# Substitutions in a Nanobody Against a Bacterial MmcQ/YjbR Protein

The target was a bacterial DNA-binding protein of the MmcQ/YjbR family.

Target sequence: MATLTFETVRKLGLSLPGVTDGTAYGAPALKFDRKILACVPTNKSAEPDCIVVRIDFDHRARLLEQHPETYYITGHYERYPSVLVRLSAITQAGLSELLTQACAAVSAPRASQAVKSRHSKGM

Starting nanobody, numbered sequentially along the chain: QLQLVESGGGLVQPGGSLRLSCEASGFTYDNSIMAWYRQAPGKQRELVAFILRSGLPVYADSVKGRFTISRDNAKNTVYLQMNSLRPEDTAIYYCAKYDIYDDGNTNVYWGKGTPVTVSS

The predicted pose of the binder on its target:
Amino acid sequence: MATLTFETVRKLGLSLPGVTDGTAYGAPALKFDRKILACVPTNKSAEPDCIVVRIDFDHRARLLEQHPETYYITGHYERYPSVLVRLSAITQAGLSELLTQACAAVSAPRASQAVKSRHSKGM
Amino acid sequence: QLQLVESGGGLVQPGGSLRLSCEASGFTYDNSIMAWYRQAPGKQRELVAFILRSGLPVYADSVKGRFTISRDNAKNTVYLQMNSLRPEDTAIYYCAKYDIYDDGNTNVYWGKGTPVTVSS
């Protein structure tokens, strides 16, 4: 029915243990343990009505492969452990799961070690 | 009756270990996050760790490498193994259960707490 908005993202994120409001680069953001968990993108390459979410590179590669209608990257974002998410395509359940997994990614950088061994798409 | 009951707290010397348990009873919703929080005198309650139903743990930076959260879904119990304890770990430790529904609503339930004192 209703398209998800950043307020939806904020409500879902704030319902998780340890997640707080904040800003990143002057835009609304969610944080976990003072680290950026998710934010409204400020780079012009991002589509409207999307968010950037912290994620390890292996998980990102799987999401891009499996659900390109929902998840994407641009050249600006390629080298960062994050993914762009179209709010028009993700479900509330999917968004909640993604934000929960983002907490794990932010909390345990060593858990993303396999990501570094696989790939970089980027340049 | 919905209850979260923590146990295993006590007095311990620096460098020592304690294992906390939290048993959930009366709940029918089983797709939940279980968490440990703590509150020291004069401070705000802070997250220690949480664990997904799948067993994926998440830790605050202050306890990484010293504390291990685990869960036994069959017993509806979450554990916190606390090693290398320091005086700054002194707090009342609270168990929390986060029931997150597909529509985005969340119910959070709290235990009554178990005190942990780390001092020489």

All structures, and every verdict on whether binding rose, fell or stayed level, were computed rather than measured.

## Step 1: T106V

The predicted effect of T106V on binding, judged against the starting design, was a reduction. T106, in the binder's CDR3 loop, had rested against target S15 and formed a hydrogen bond with it. Valine has a similar shape but no hydroxyl, and the variant could not be placed reliably on the target. The hydrogen bond may therefore have mattered in this background.

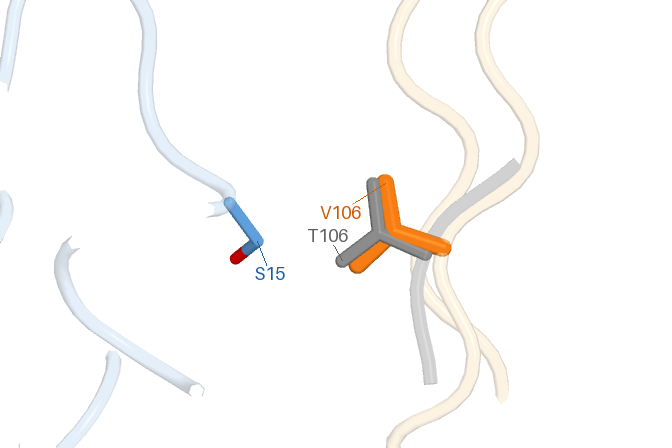
T106V near target S15, with the variant overlaid on the earlier pose, the old side chain in gray, the new one in orange and the target in blue. The close-ups each come from a single predicted structure, whose polar contacts are dashed; a bond that most other predictions lack is treated as absent in the text.

## Step 2: Y98K

Y98K yielded a binder expected to grip the target less firmly than the starting design. Y98, also in CDR3, had lain across target S15, L16 and P17, where a helix gives way to a loop. No dependable complex emerged with lysine, whose flexible, charged side chain is probably a poor replacement for a flat ring on this uncharged patch.

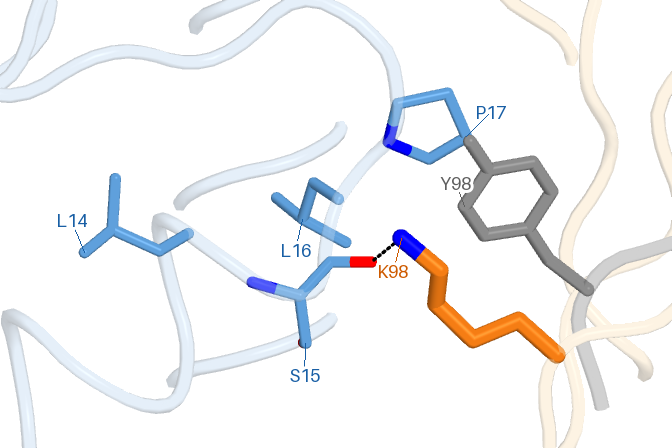
Y98K beside target L14, S15, L16 and P17.

## Step 3: Y98A

Y98A was flagged as lowering predicted affinity relative to the starting design. Alanine removed the ring that had covered target S15, L16 and P17, and the binding geometry became uncertain. Because no charge was introduced, loss of the ring alone seemed enough to do harm.

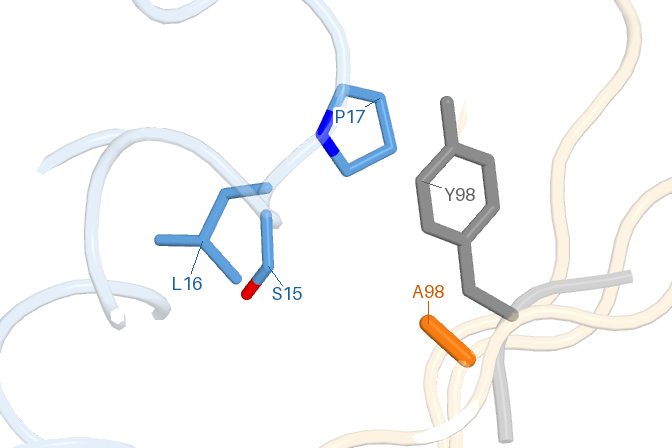
Y98A with target S15, L16 and P17.

## Step 4: Y98F

The Y98F variant was predicted to keep about the affinity of the starting design. Phenylalanine stayed against target P17 but gave up S15 and L16, and a backbone hydrogen bond between binder Y59 and target S107 also disappeared. Aromatic faces pair well with proline rings, and that pairing appeared more important than the tyrosine hydroxyl. The substitution was not kept.

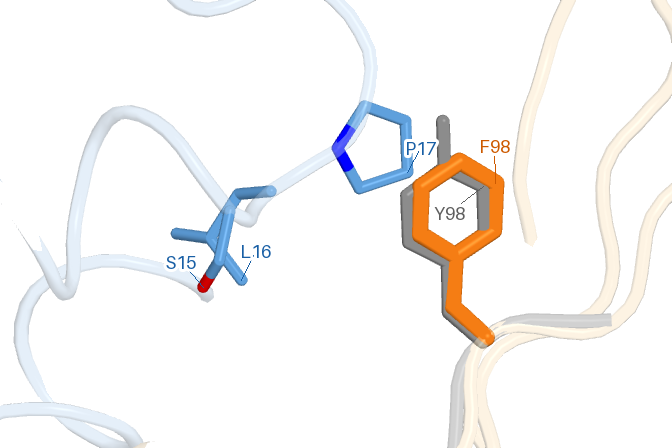
Y98F alongside target S15, L16 and P17.

## Step 5: Y98W and T106V

With Y98W and T106V introduced, computed affinity fell below that of the starting design. The original residues had together covered target S15 through P17, whereas their replacements had no trustworthy placement. Since T106V alone had already been unfavorable, this step could not show whether the larger tryptophan ring was tolerated.

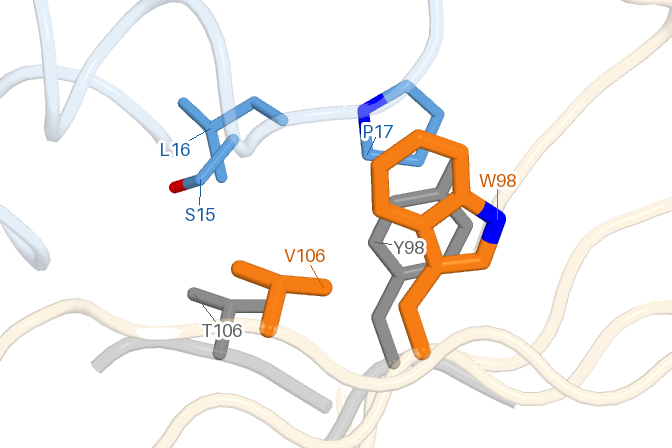
Y98W and T106V near target S15, L16 and P17.

## Step 6: Y98H and N107D

The modelled effect of Y98H with N107D, judged against the starting design, was neutral. Like phenylalanine, histidine retained only target P17, while binder position 107 made no lasting contact as either residue.

Elsewhere, binder T106 lost its hydrogen bond and packing with target S15, which binder I100 now touched. New backbone hydrogen bonds joined binder K64 to target V106 and binder D102 to target Q92. These gains may have offset the losses, and neither substitution was carried forward.

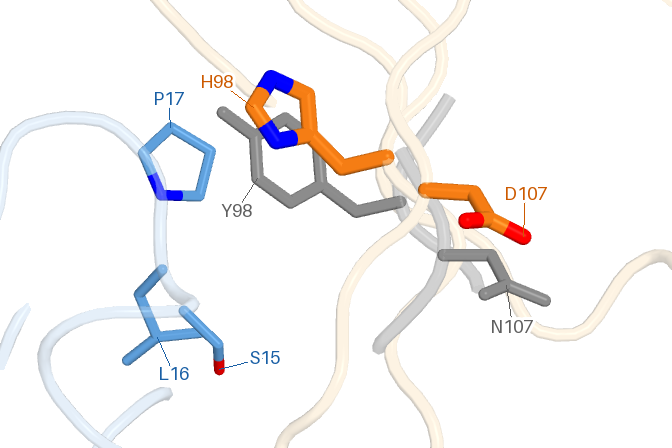
Y98H and N107D, shown with target S15, L16 and P17.

## Step 7: F50Y and Y98L

F50Y and Y98L gave a binder predicted to hold the target less firmly than the starting design. F50, in CDR2, had nestled against target P17, F32 and C103, but the variant found no convincing arrangement. A hydroxyl is costly to bury on such a nonpolar surface, and leucine offers P17 no aromatic face, so either substitution could have been responsible.

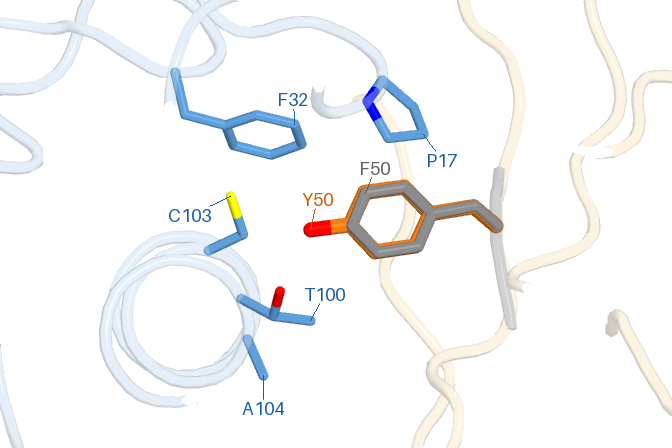
F50Y superimposed on the earlier pose, with target P17, F32, T100, C103 and A104.

## Step 8: Y59N and Y98V

For Y59N with Y98V, predicted affinity was down from the starting design. Y59, in CDR2, had made a backbone hydrogen bond to target S107, and the new complex was too uncertain to show whether it survived. Removing the ring at binder position 98 was a plausible cause, although the two effects were not separated.

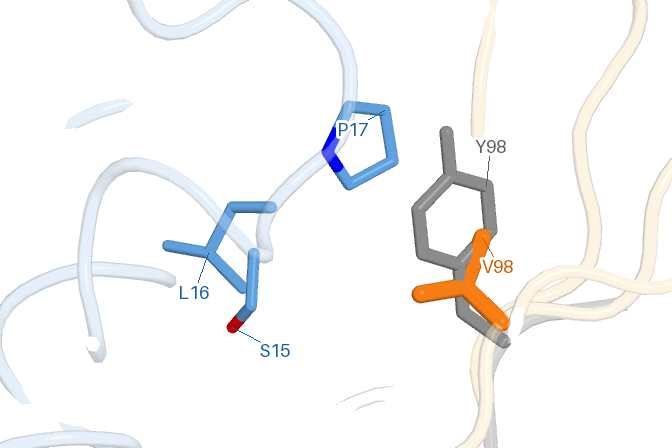
Y98V overlaid on the earlier pose, beside target S15, L16 and P17.

## Step 9: L56W

The L56W variant was expected to lose affinity relative to the starting design. L56, in CDR2, had leaned on A104 in a target helix. Tryptophan left the binder without a well-defined position, perhaps because its rigid double ring was too bulky to sit so close to the helix.

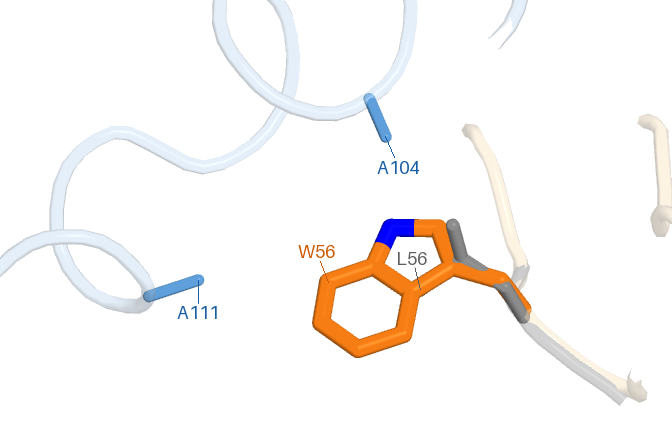
L56W laid onto the earlier pose, near target A104 and A111.

## Step 10: D102S

With D102S introduced, predicted affinity rose above that of the starting design. Aspartate and serine at this CDR3 position both only grazed target Q92 and A93, so the contacts did not explain the gain. Shedding a charge at the rim may have lowered the cost of displacing water. This variant became the best design so far.

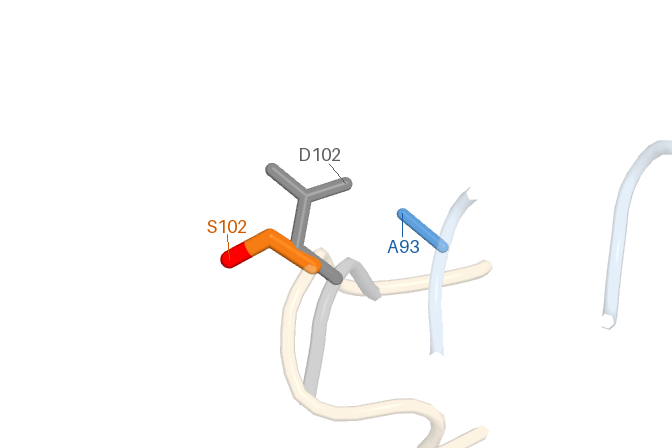
D102S near target A93.

## Step 11: L52A

The computed effect of L52A on binding, judged against the D102S design, was an improvement. L52, in CDR2, had pressed against target T100. Alanine made no persistent contact, but binder L56 now reached target Q101. Trimming the side chain may have let the loop settle better along this helix. L52A was carried forward with D102S.

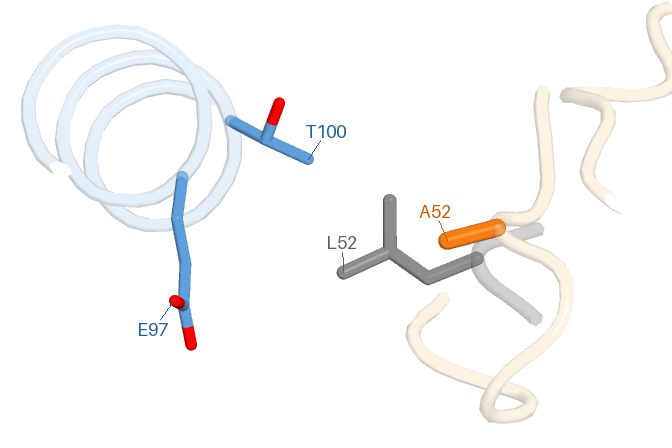
L52A with target E97 and T100.

## Step 12: Y98T

Y98T yielded a binder predicted to grip far less firmly than the best design so far. By this stage, binder Y98 packed only against target P17. Threonine lost that contact and merely brushed target S15, again suggesting that the proline needed a ring opposite it. Binder K64 no longer lay near the like-charged target K35, but any relief was evidently insufficient. Y98 was retained.

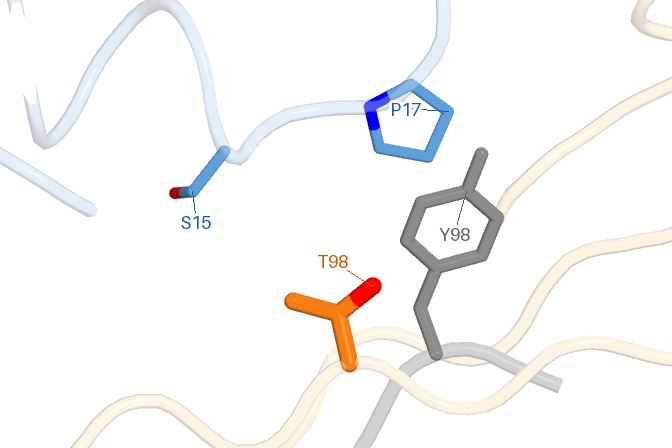
Y98T beside target S15 and P17.

## Step 13: S32N and T106V

S32N with T106V registered a rise in predicted affinity over the best design so far. Binder position 32, in CDR1, had no stable contact before or after. Binder T106 now only skimmed target S15, whereas valine packed against it.

Unlike in step 1, threonine had no hydrogen bond to lose, which may explain the different outcome. S32N was not tested alone, however, so the gain belonged to the pair. Both substitutions were kept.

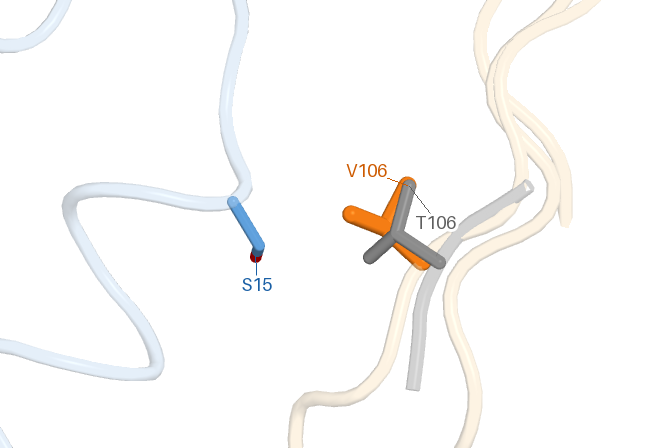
T106V next to target S15.

## Step 14: F50R

The F50R variant was predicted to suffer a large loss of affinity relative to the best design so far. Phenylalanine had covered the hydrophobic cluster of target P17, F32 and C103, and no credible complex was obtained with arginine. Its charge would probably have been buried there without a partner. F50 stayed.

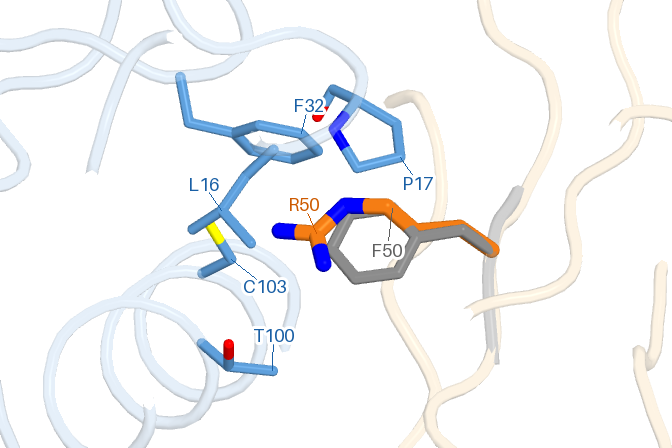
F50R superimposed on the earlier pose, among target L16, P17, F32, T100 and C103.

## Step 15: Y98H

With Y98H introduced, modelled affinity held steady against the best design so far. Histidine lay against target P17 as tyrosine had, supporting the inference that a flat ring mattered more than its exact identity. With nothing gained, tyrosine was kept.

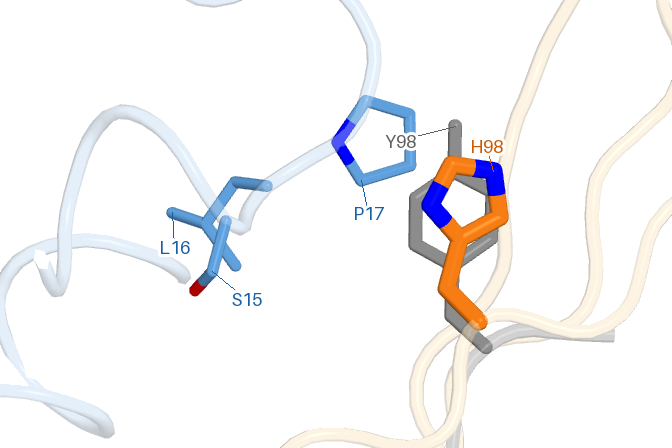
Y98H near target S15, L16 and P17.

## Step 16: S102M and G104P

The predicted effect of S102M with G104P, judged against the best design so far, was a large reduction in binding. In CDR3, S102 had lightly touched target Q92, and G104 had just reached target K11, L12, S15 and Q92. The variant's placement was unresolved. Proline may have forbidden a backbone shape open to glycine, or methionine may have crowded the rim. Neither was adopted.

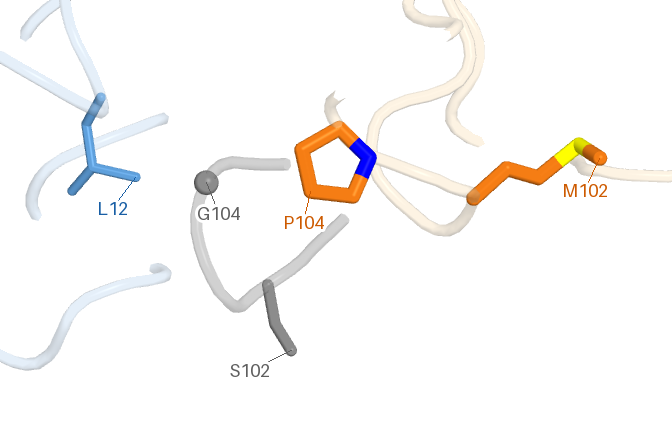
S102M and G104P overlaid on the earlier pose, with target L12.

## Step 17: P57E and G104L

P57E and G104L produced a binder expected to hold far less firmly than the best design so far. P57, in CDR2, had made glancing contact with target A104 and S107, and binder G104 had bordered the helix bearing target K11 and L12. No reliable complex was found. Replacing proline might have loosened CDR2, or leucine might have lacked room beside the helix. The pair was discarded.

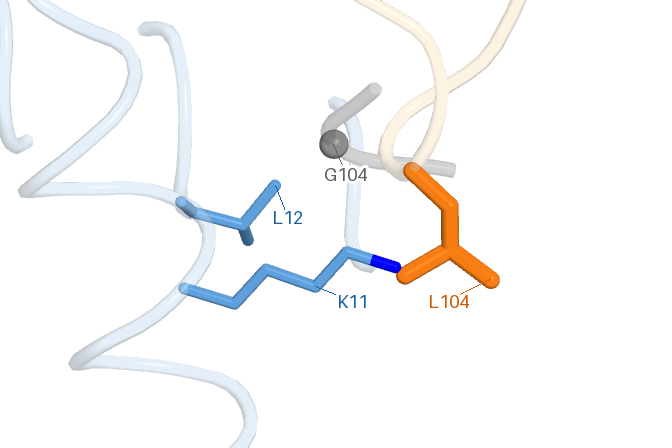
G104L laid onto the earlier pose, near target K11 and L12.

## The final design and what the target favors

The best design overall came from step 13. It carried S32N, L52A, D102S and T106V, and its predicted binding was far better than that of the starting design.

Final sequence: QLQLVESGGGLVQPGGSLRLSCEASGFTYDNNIMAWYRQAPGKQRELVAFIARSGLPVYADSVKGRFTISRDNAKNTVYLQMNSLRPEDTAIYYCAKYDIYSDGNVNVYWGKGTPVTVSS

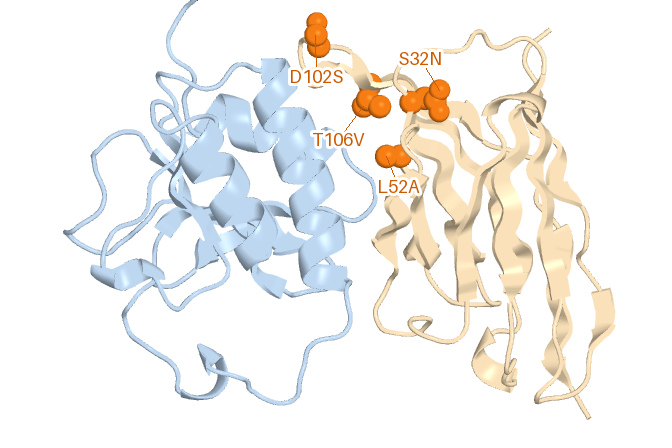
The final complex, with the target in pale blue, the binder in pale orange and the side chains that differ from the start as orange spheres.

The confidently modelled interface centered on nonpolar packing. Binder I33, L47, F50 and Y98 surrounded target P17, while L47, F50 and V58 covered target F32. Binder L56 and V58 lay along the target helix between T100 and A104. At the edges, binder D61 formed a salt bridge with target K35, and hydrogen bonds linked binder D61, K64 and N105 to target D33, S107 and K11, respectively. Of these binder positions, only 50, 56 and 98 were varied.

The predictions favored phenylalanine at binder position 50, leucine at 56 and a single aromatic ring at 98, whether tyrosine, phenylalanine or histidine. They preferred small residues nearby, alanine at 52 and serine at 102. Valine at 106 was favored only with those two in place and together with asparagine at 32.

They disfavored arginine at 50, tryptophan at 56 and nonaromatic residues at 98. Both variants that replaced G104 fared far worse, so keeping that glycine appeared prudent, although each also carried a second substitution.